Researcher: The target is a transposase IS200-like domain-containing protein: MNSQTSKVYLFIHVITCVKNKEPLLTKPVRTVLFAHIKKHATENGINVLSVNGTDDHMHIVVQMMPTQNLAQIMKSIRTDSSAWINDGNFIKSHFEWEEGFAALSVSPSGIKQVLDYLEKQEEHHKTKTLESELEVFQKIQI

The starting binder is a nanobody: EVQLVESGGGLVQAGGSLRLSCVASGIGANSNLMAWYRQPPGNERDWVATIYRGDTRYADSVKGRFTVSRDNAKNTLYLQMNSLEPEDTATYYCWDGKHDIWGQGTLVTVSS

Structure prediction before any mutation:
């Protein structure tokens, strides 16, 4: 059921890590990979607002339509991107994403701050570890 | 055994141009993903530009001034550097993604 009269603002911030935290997403690799991810997403009706990361993980912000499934979105992106890296003869090592991902909803009032955070990923990780970023998800209790 | 040899560095005045070359030799010297990095004196090696087949990407600091290209027949990667600034002074390295190897580097010095 696709309706343009509904006004839906569902933003999800997702973190997905390279298997075993291997630093395979070097700058040359991730610049071409993130462009590919955005193109793949657009071709599949997935609205990716931002994608960035460091050598060992990726952040994606998606705006979801009410008919979409987050698990299916992430499966599409992760399956395609890993195949694309491996088939593209990009790097010496075999590339895999770690099983699972972390996801947090983002309020409409907070979306700009999250997008700014993604833009500055390299600066943030000069002083912040992946583990510290993921700790916020471990502290959420409902 | 793939080897990378950079050349074309030198001393140039601000506003000038240089063209760097990186010749890849050895069995399998045809990686799809190659890049240029630079290491300013006393600093870490920074990414400059990437080429994947025909797709090119640039660091913000060089966008519009530098162009990466390749000649597959000669197994050569190029970096055309225009409108050089003193901040572009560095040793420039090419990198091969498939083999994860570096060249020896070529020094570029941009004087005011």

Where do they meet?

Modeller: On a patch formed by the target's helical K27, P28, V29, T31, V32, W84 and G88, and its loop from N89 to K92. The binder's L33, A35, Y37, W47, T50 and W95 surround target P28, while CDR3 pairs with the loop's backbone. Numbering is sequential along each chain, not an antibody scheme. All structures here are predicted, and every binding outcome is computed from them rather than measured.

Researcher: What about Y52F with D55P in CDR2? Y52 rests on target W84 and F90, and D55 grazes target V32.

Modeller: This mutant is predicted to bind worse. F52 keeps both aromatic partners and adds target V32, while P55 makes no lasting contact. Proline may strain the loop, but this pair alone cannot assign blame.

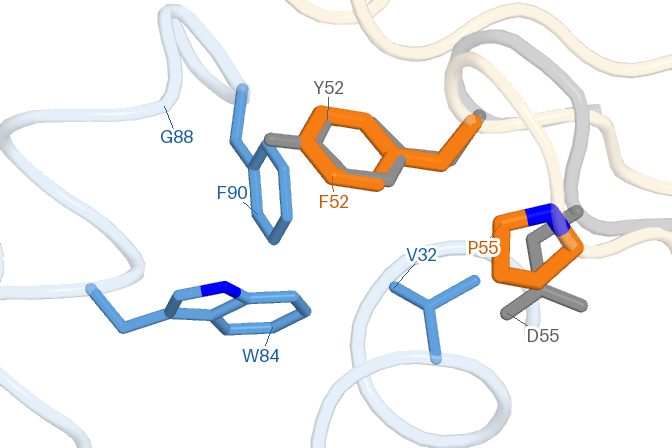
Y52F and D55P near target V32, W84 and F90, with old side chains gray, new ones orange and target residues blue. In every panel, a dashed line is a polar contact in that particular model; the text goes by what most predictions agree on, which may be fewer bonds.

Researcher: And Y52V with G97F? Y52 has those aromatic contacts, and G97 in CDR3 shares a backbone hydrogen bond with target K92.

Modeller: A large predicted loss. No reliable pose emerges, so the cause is uncertain. Valine may be too short, or phenylalanine too bulky where the backbones meet.

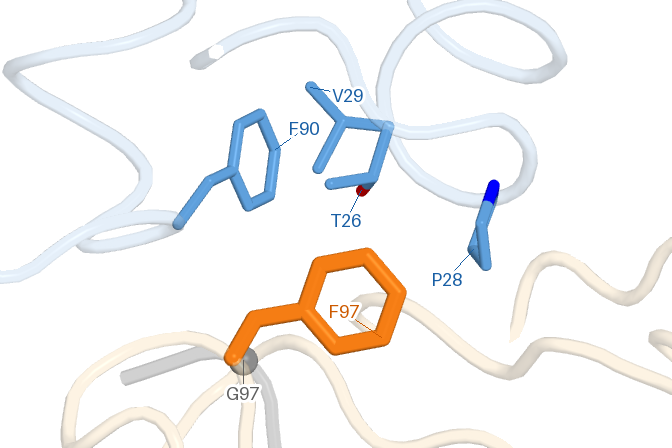
G97F with target T26, P28, V29 and F90.

Researcher: Suppose N32T accompanies Y52R. N32 in CDR1 hydrogen-bonds to the backbone of target G88, near Y52's partners W84 and F90.

Modeller: That is expected to hurt badly. The binder cannot be placed with confidence. Burying a charge against the target's rings could be costly, though threonine may contribute.

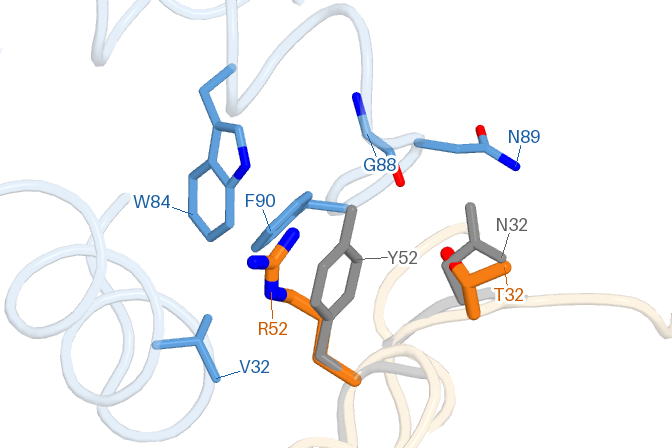
N32T and Y52R laid onto the parent's pose, near target W84, G88 and F90.

Researcher: What if N32D, at that same G88 contact, comes with L33P? L33 lies against target P28, V29 and F90.

Modeller: Predicted binding is far worse, again without a trustworthy pose. Proline removes leucine's reach and a backbone NH, which might disturb CDR1, but the two effects are not separated.

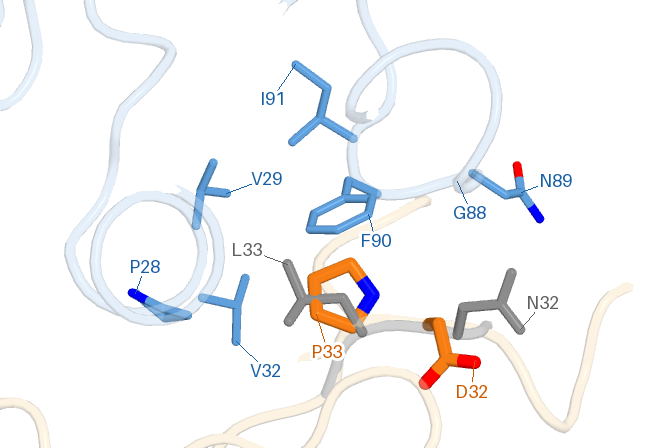
N32D and L33P laid onto the parent's pose, near target P28, V29, G88 and F90.

Researcher: How does Y52F fare alone, against target W84 and F90?

Modeller: Predicted binding is essentially unchanged, so the parent sequence stays. F52 touches target V32, W84 and F90, and the hydroxyl appears dispensable. That points to D55P as the liability in the earlier pair.

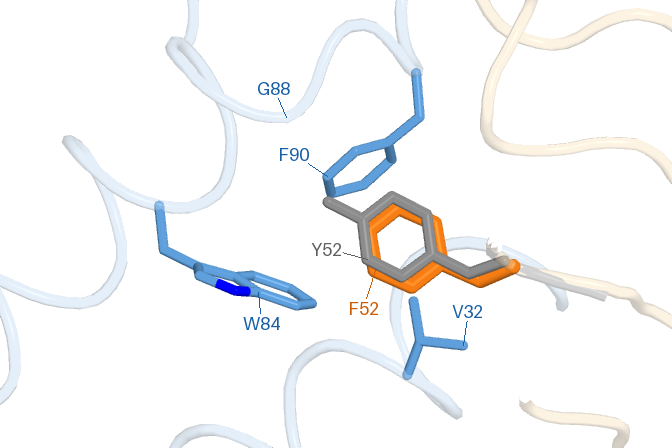
Y52F beside target V32, W84, G88 and F90.

Researcher: Take L33P with R57Y. L33 touches target P28, V29 and F90, and R57 in CDR2 leans on target T31.

Modeller: The pair is expected to hurt. The binder shifts, and P33 retains only F90. Y57 reaches target A35, H36, K39 and W84, hydrogen-bonding to H36. Other hydrogen bonds form, but binder N32, A35 and W47 lose target G88, P28 and K27 respectively. The new contacts apparently do not repay the lost fit.

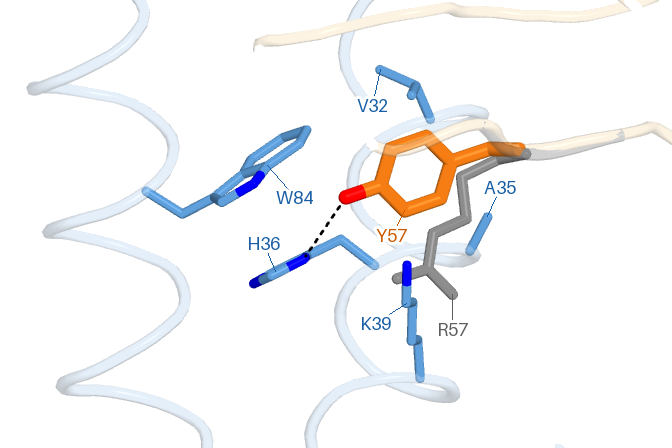
R57Y near target A35, H36, K39 and W84, with the old binder laid onto the new pose.

Researcher: What about H99N in CDR3? The histidine only brushes target K92.

Modeller: It is predicted to be neutral and is not kept. N99 is just as peripheral. Binder N30 and N32 gain backbone hydrogen bonds to target N89, with no evident benefit.

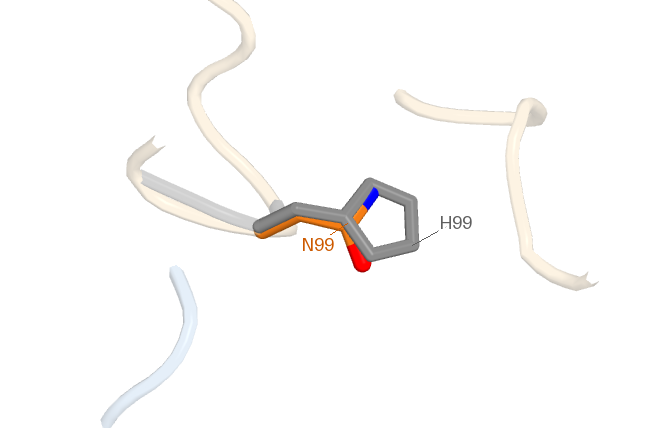
H99N, with no target residue near enough to draw.

Researcher: And R57Y alone, replacing the arginine on target T31?

Modeller: This mutant is predicted to bind better and becomes the parent sequence. Y57 covers target T31 and V32, although binder W47 loses T31. A ring probably suits this uncharged helix surface better than arginine does. The comparison also implicates L33P in the loss when the two were combined.

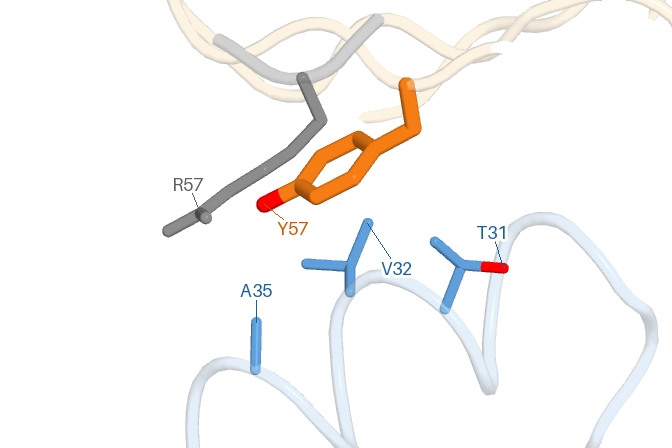
R57Y beside target T31, V32 and A35.

Researcher: From there, what do N32V and G54S do? N32 bonds to target G88's backbone, and G54 has no stable contact.

Modeller: They give a predicted gain, and both are carried forward. The binder's new V32 trades the hydrogen bond for packing against target F90, while S54 makes no steady contact. Binder L33 loses target P28, and K98 loses target N89. Covering F90 is a plausible benefit, but serine could also affect CDR2's shape.

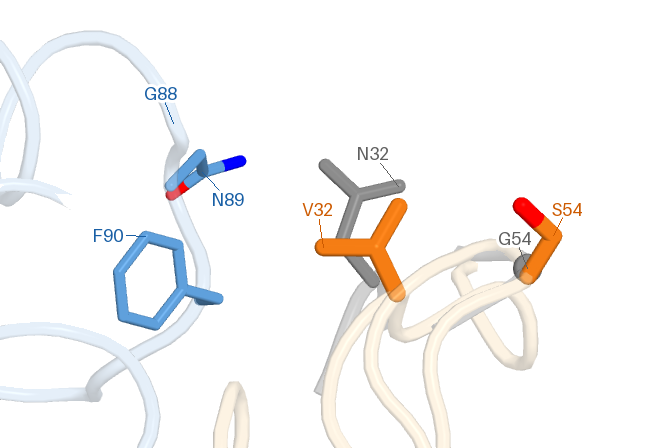
N32V and G54S with target G88, N89 and F90.

Researcher: What happens with G97L, where glycine pairs with the backbone of target K92?

Modeller: It is expected to hurt greatly. L97 touches target F90, but the K92 bond goes, as does binder K98's backbone bond to F90. Binder V32 and L33 also lose contacts. A bulky side chain seems to pry the backbones apart, which would fit the G97F mutant too.

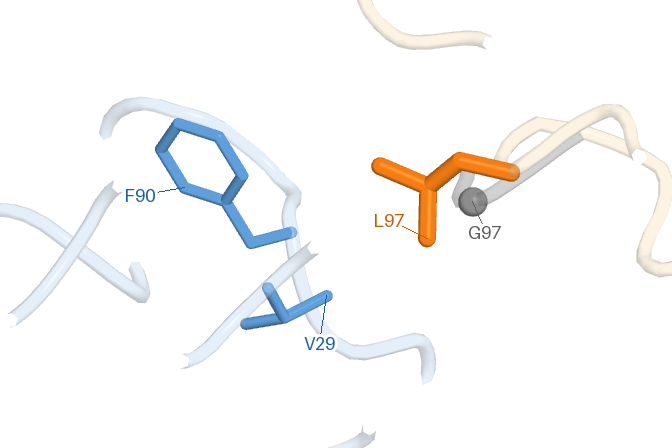
G97L beside target V29 and F90.

Researcher: Consider L33M with Y57D. L33 now sits on target V29 and F90, and Y57 on target T31 and V32.

Modeller: The predicted loss is large. In a shifted pose, M33 touches target V32 and F90, while D57 merely skims target A35, H36 and K39. Binder A35 and T50 come off target P28. Losing the ring may loosen the hold on the helix, though methionine could share responsibility.

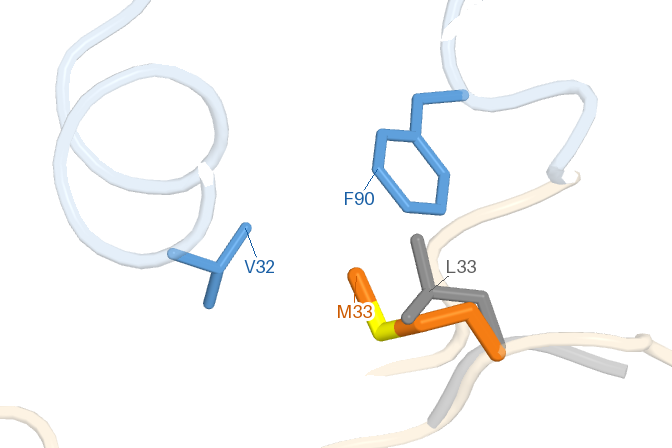
L33M near target V32 and F90, with the old binder laid onto the new pose.

Researcher: And Y57Q with G97M, changing the ring on target T31 and V32 and the glycine bonded to target K92?

Modeller: That mutant is predicted to bind far worse. There is no dependable pose to inspect, but lost helix packing and crowding at the loop are both plausible.

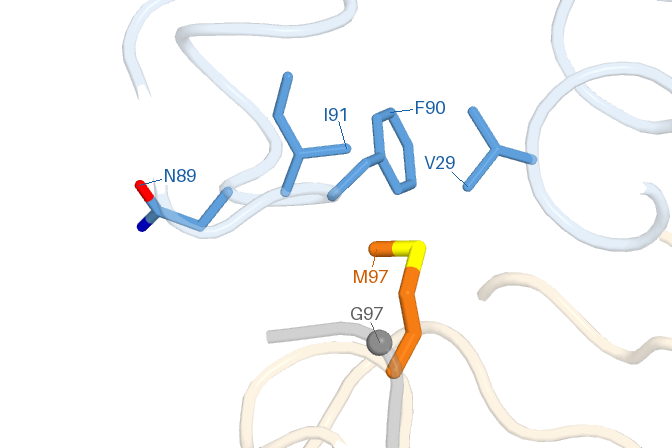
G97M with target V29, N89, F90 and I91.

Researcher: What about L33Q with A35E? L33 contacts target V29 and F90, and binder A35 contacts target P28.

Modeller: Together they are expected to hurt severely. The binder moves, with Q33 contacting target N89 and F90 and bonding to N89's backbone. E35 leaves P28 and hardly reaches F90, and binder Y37 loses P28 too, although binder D55 gains a salt bridge to target K39. Polar groups probably fit poorly around the target's nonpolar proline and valine.

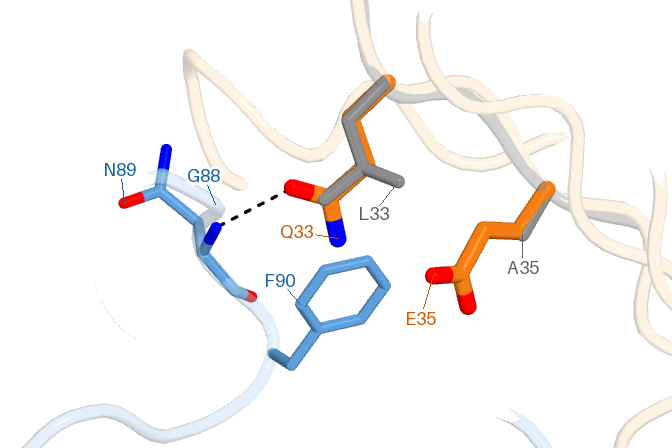
L33Q and A35E near target G88, N89 and F90, with the old binder laid onto the new pose.

Researcher: How about K98D? The lysine's backbone hydrogen-bonds to that of target F90.

Modeller: Predicted binding is much worse. D98 only grazes target N89, both CDR3 backbone bonds disappear, and binder V32 and L33 lose target F90 and V29 respectively. Aspartate may favor another loop shape, so a side chain can matter even where the backbone makes the contact.

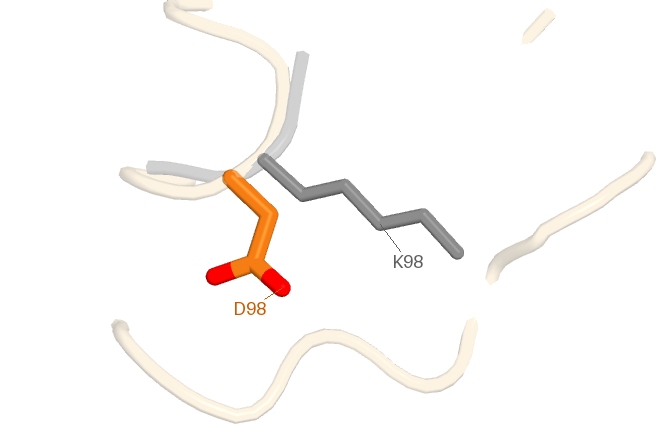
K98D, with the old binder laid onto the new pose and no target residue near enough to draw.

Researcher: And L33K alone, replacing the leucine on target V29 and F90?

Modeller: A large predicted loss, with no convincing pose. Here position 33 is isolated, and the likely cost is placing a charge between hydrophobic target residues.

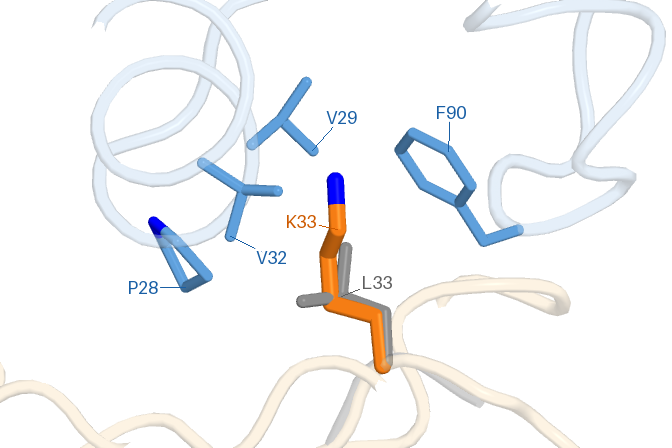
L33K laid onto the parent's pose, near target P28, V29, V32 and F90.

Researcher: What of Y52W with Y57D? In this parent sequence Y52 touches target V32, W84 and F90, and Y57 touches target T31 and V32.

Modeller: This mutant is predicted to bind far worse. The pose changes, leaving W52 on target W84 and D87, and D57 scarcely touching the helix. Binder L33 and Y37 find new contacts, but CDR1 loses others with target P28, V29 and F90. Tryptophan may be too large, although a similar shift in both Y57D mutants casts suspicion on the aspartate.

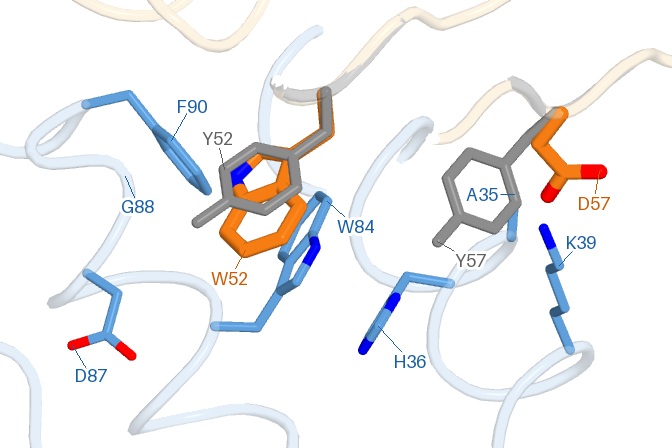
Y52W and Y57D near target A35, H36, K39, W84 and D87, with the old binder laid onto the new pose.

Researcher: Suppose L33I comes with D100L. L33 meets target V29 and F90, and D100 in CDR3 lies against target K92.

Modeller: That is a predicted loss. I33 adds target P28 and V32, L100 adds target I91, and binder Y52 hydrogen-bonds to target W84. However, binder G97 and K98 lose their backbone bonds. That pairing seems to outweigh the extra packing, though either substitution could have disrupted it.

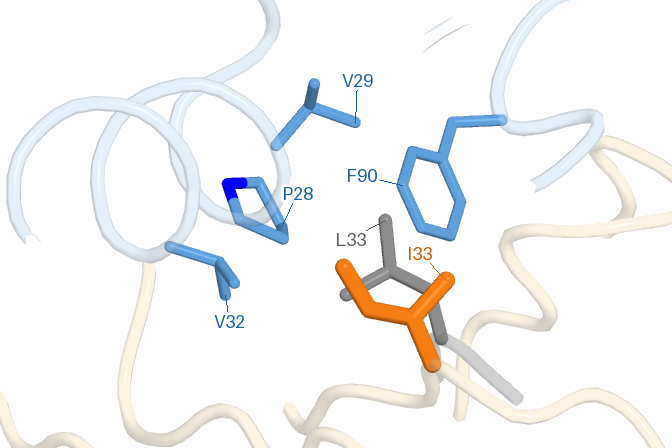
L33I beside target P28, V29, V32 and F90.

Researcher: And V32D with Y52L? Binder V32 rests on target F90, and Y52 on target V32, W84 and F90.

Modeller: The pair is expected to help, and both are kept. D32 and L52 retain those same partners, while binder L33 gains target V32 and binder R53 gains target F90. The smaller leucine may let its neighbors settle closer, but neither substitution is isolated. Aspartate's acceptability here suggests that proline was the main problem in the N32D and L33P mutant.

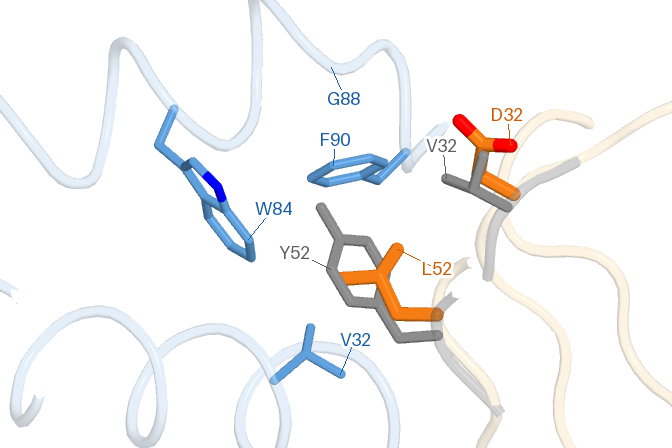
V32D and Y52L near target V32, W84, G88 and F90.

Researcher: Which design comes out best overall?

Modeller: The one carrying N32D, Y52L, G54S and R57Y relative to the start. It is predicted to bind far better than the starting nanobody, with a confidently modelled interface: EVQLVESGGGLVQAGGSLRLSCVASGIGANSDLMAWYRQPPGNERDWVATILRSDTYYADSVKGRFTVSRDNAKNTLYLQMNSLEPEDTATYYCWDGKHDIWGQGTLVTVSS

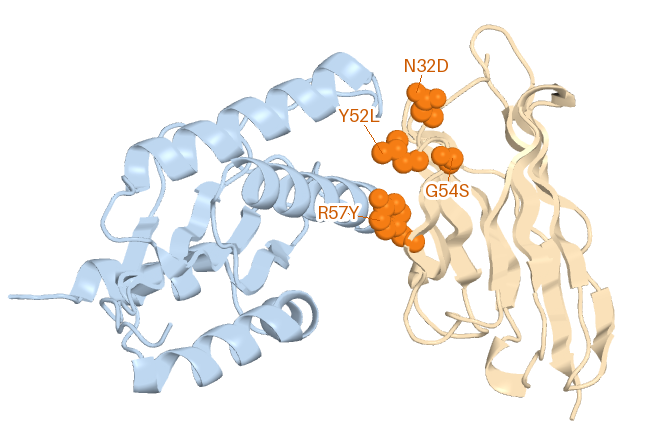
The final complex, with the target pale blue, the binder pale orange and side chains that differ from the start as orange spheres.

Researcher: What does this target want from a binder?

Modeller: The predictions favor an uncharged pocket for target P28, made by binder A35, Y37, W47, T50 and W95. They favor keeping G97 and K98, whose backbones pair with target K92 and F90. Leucines at binder positions 33 and 52 suit the hydrophobic surface of target V29, V32, W84 and F90, with tyrosine or phenylalanine also tolerated at 52. Tyrosine at 57 covers target T31, V32 and A35, while binder position 32 can meet F90 with either valine or aspartate.

They disfavor bulk at 97, aspartate at 98, and lysine or proline at 33. Less directly, paired substitutions argue against proline at 55, charge at 35 or 52, and smaller polar residues replacing Y57. Added contacts are not expected to help when they cost the P28 pocket or the backbone pairing.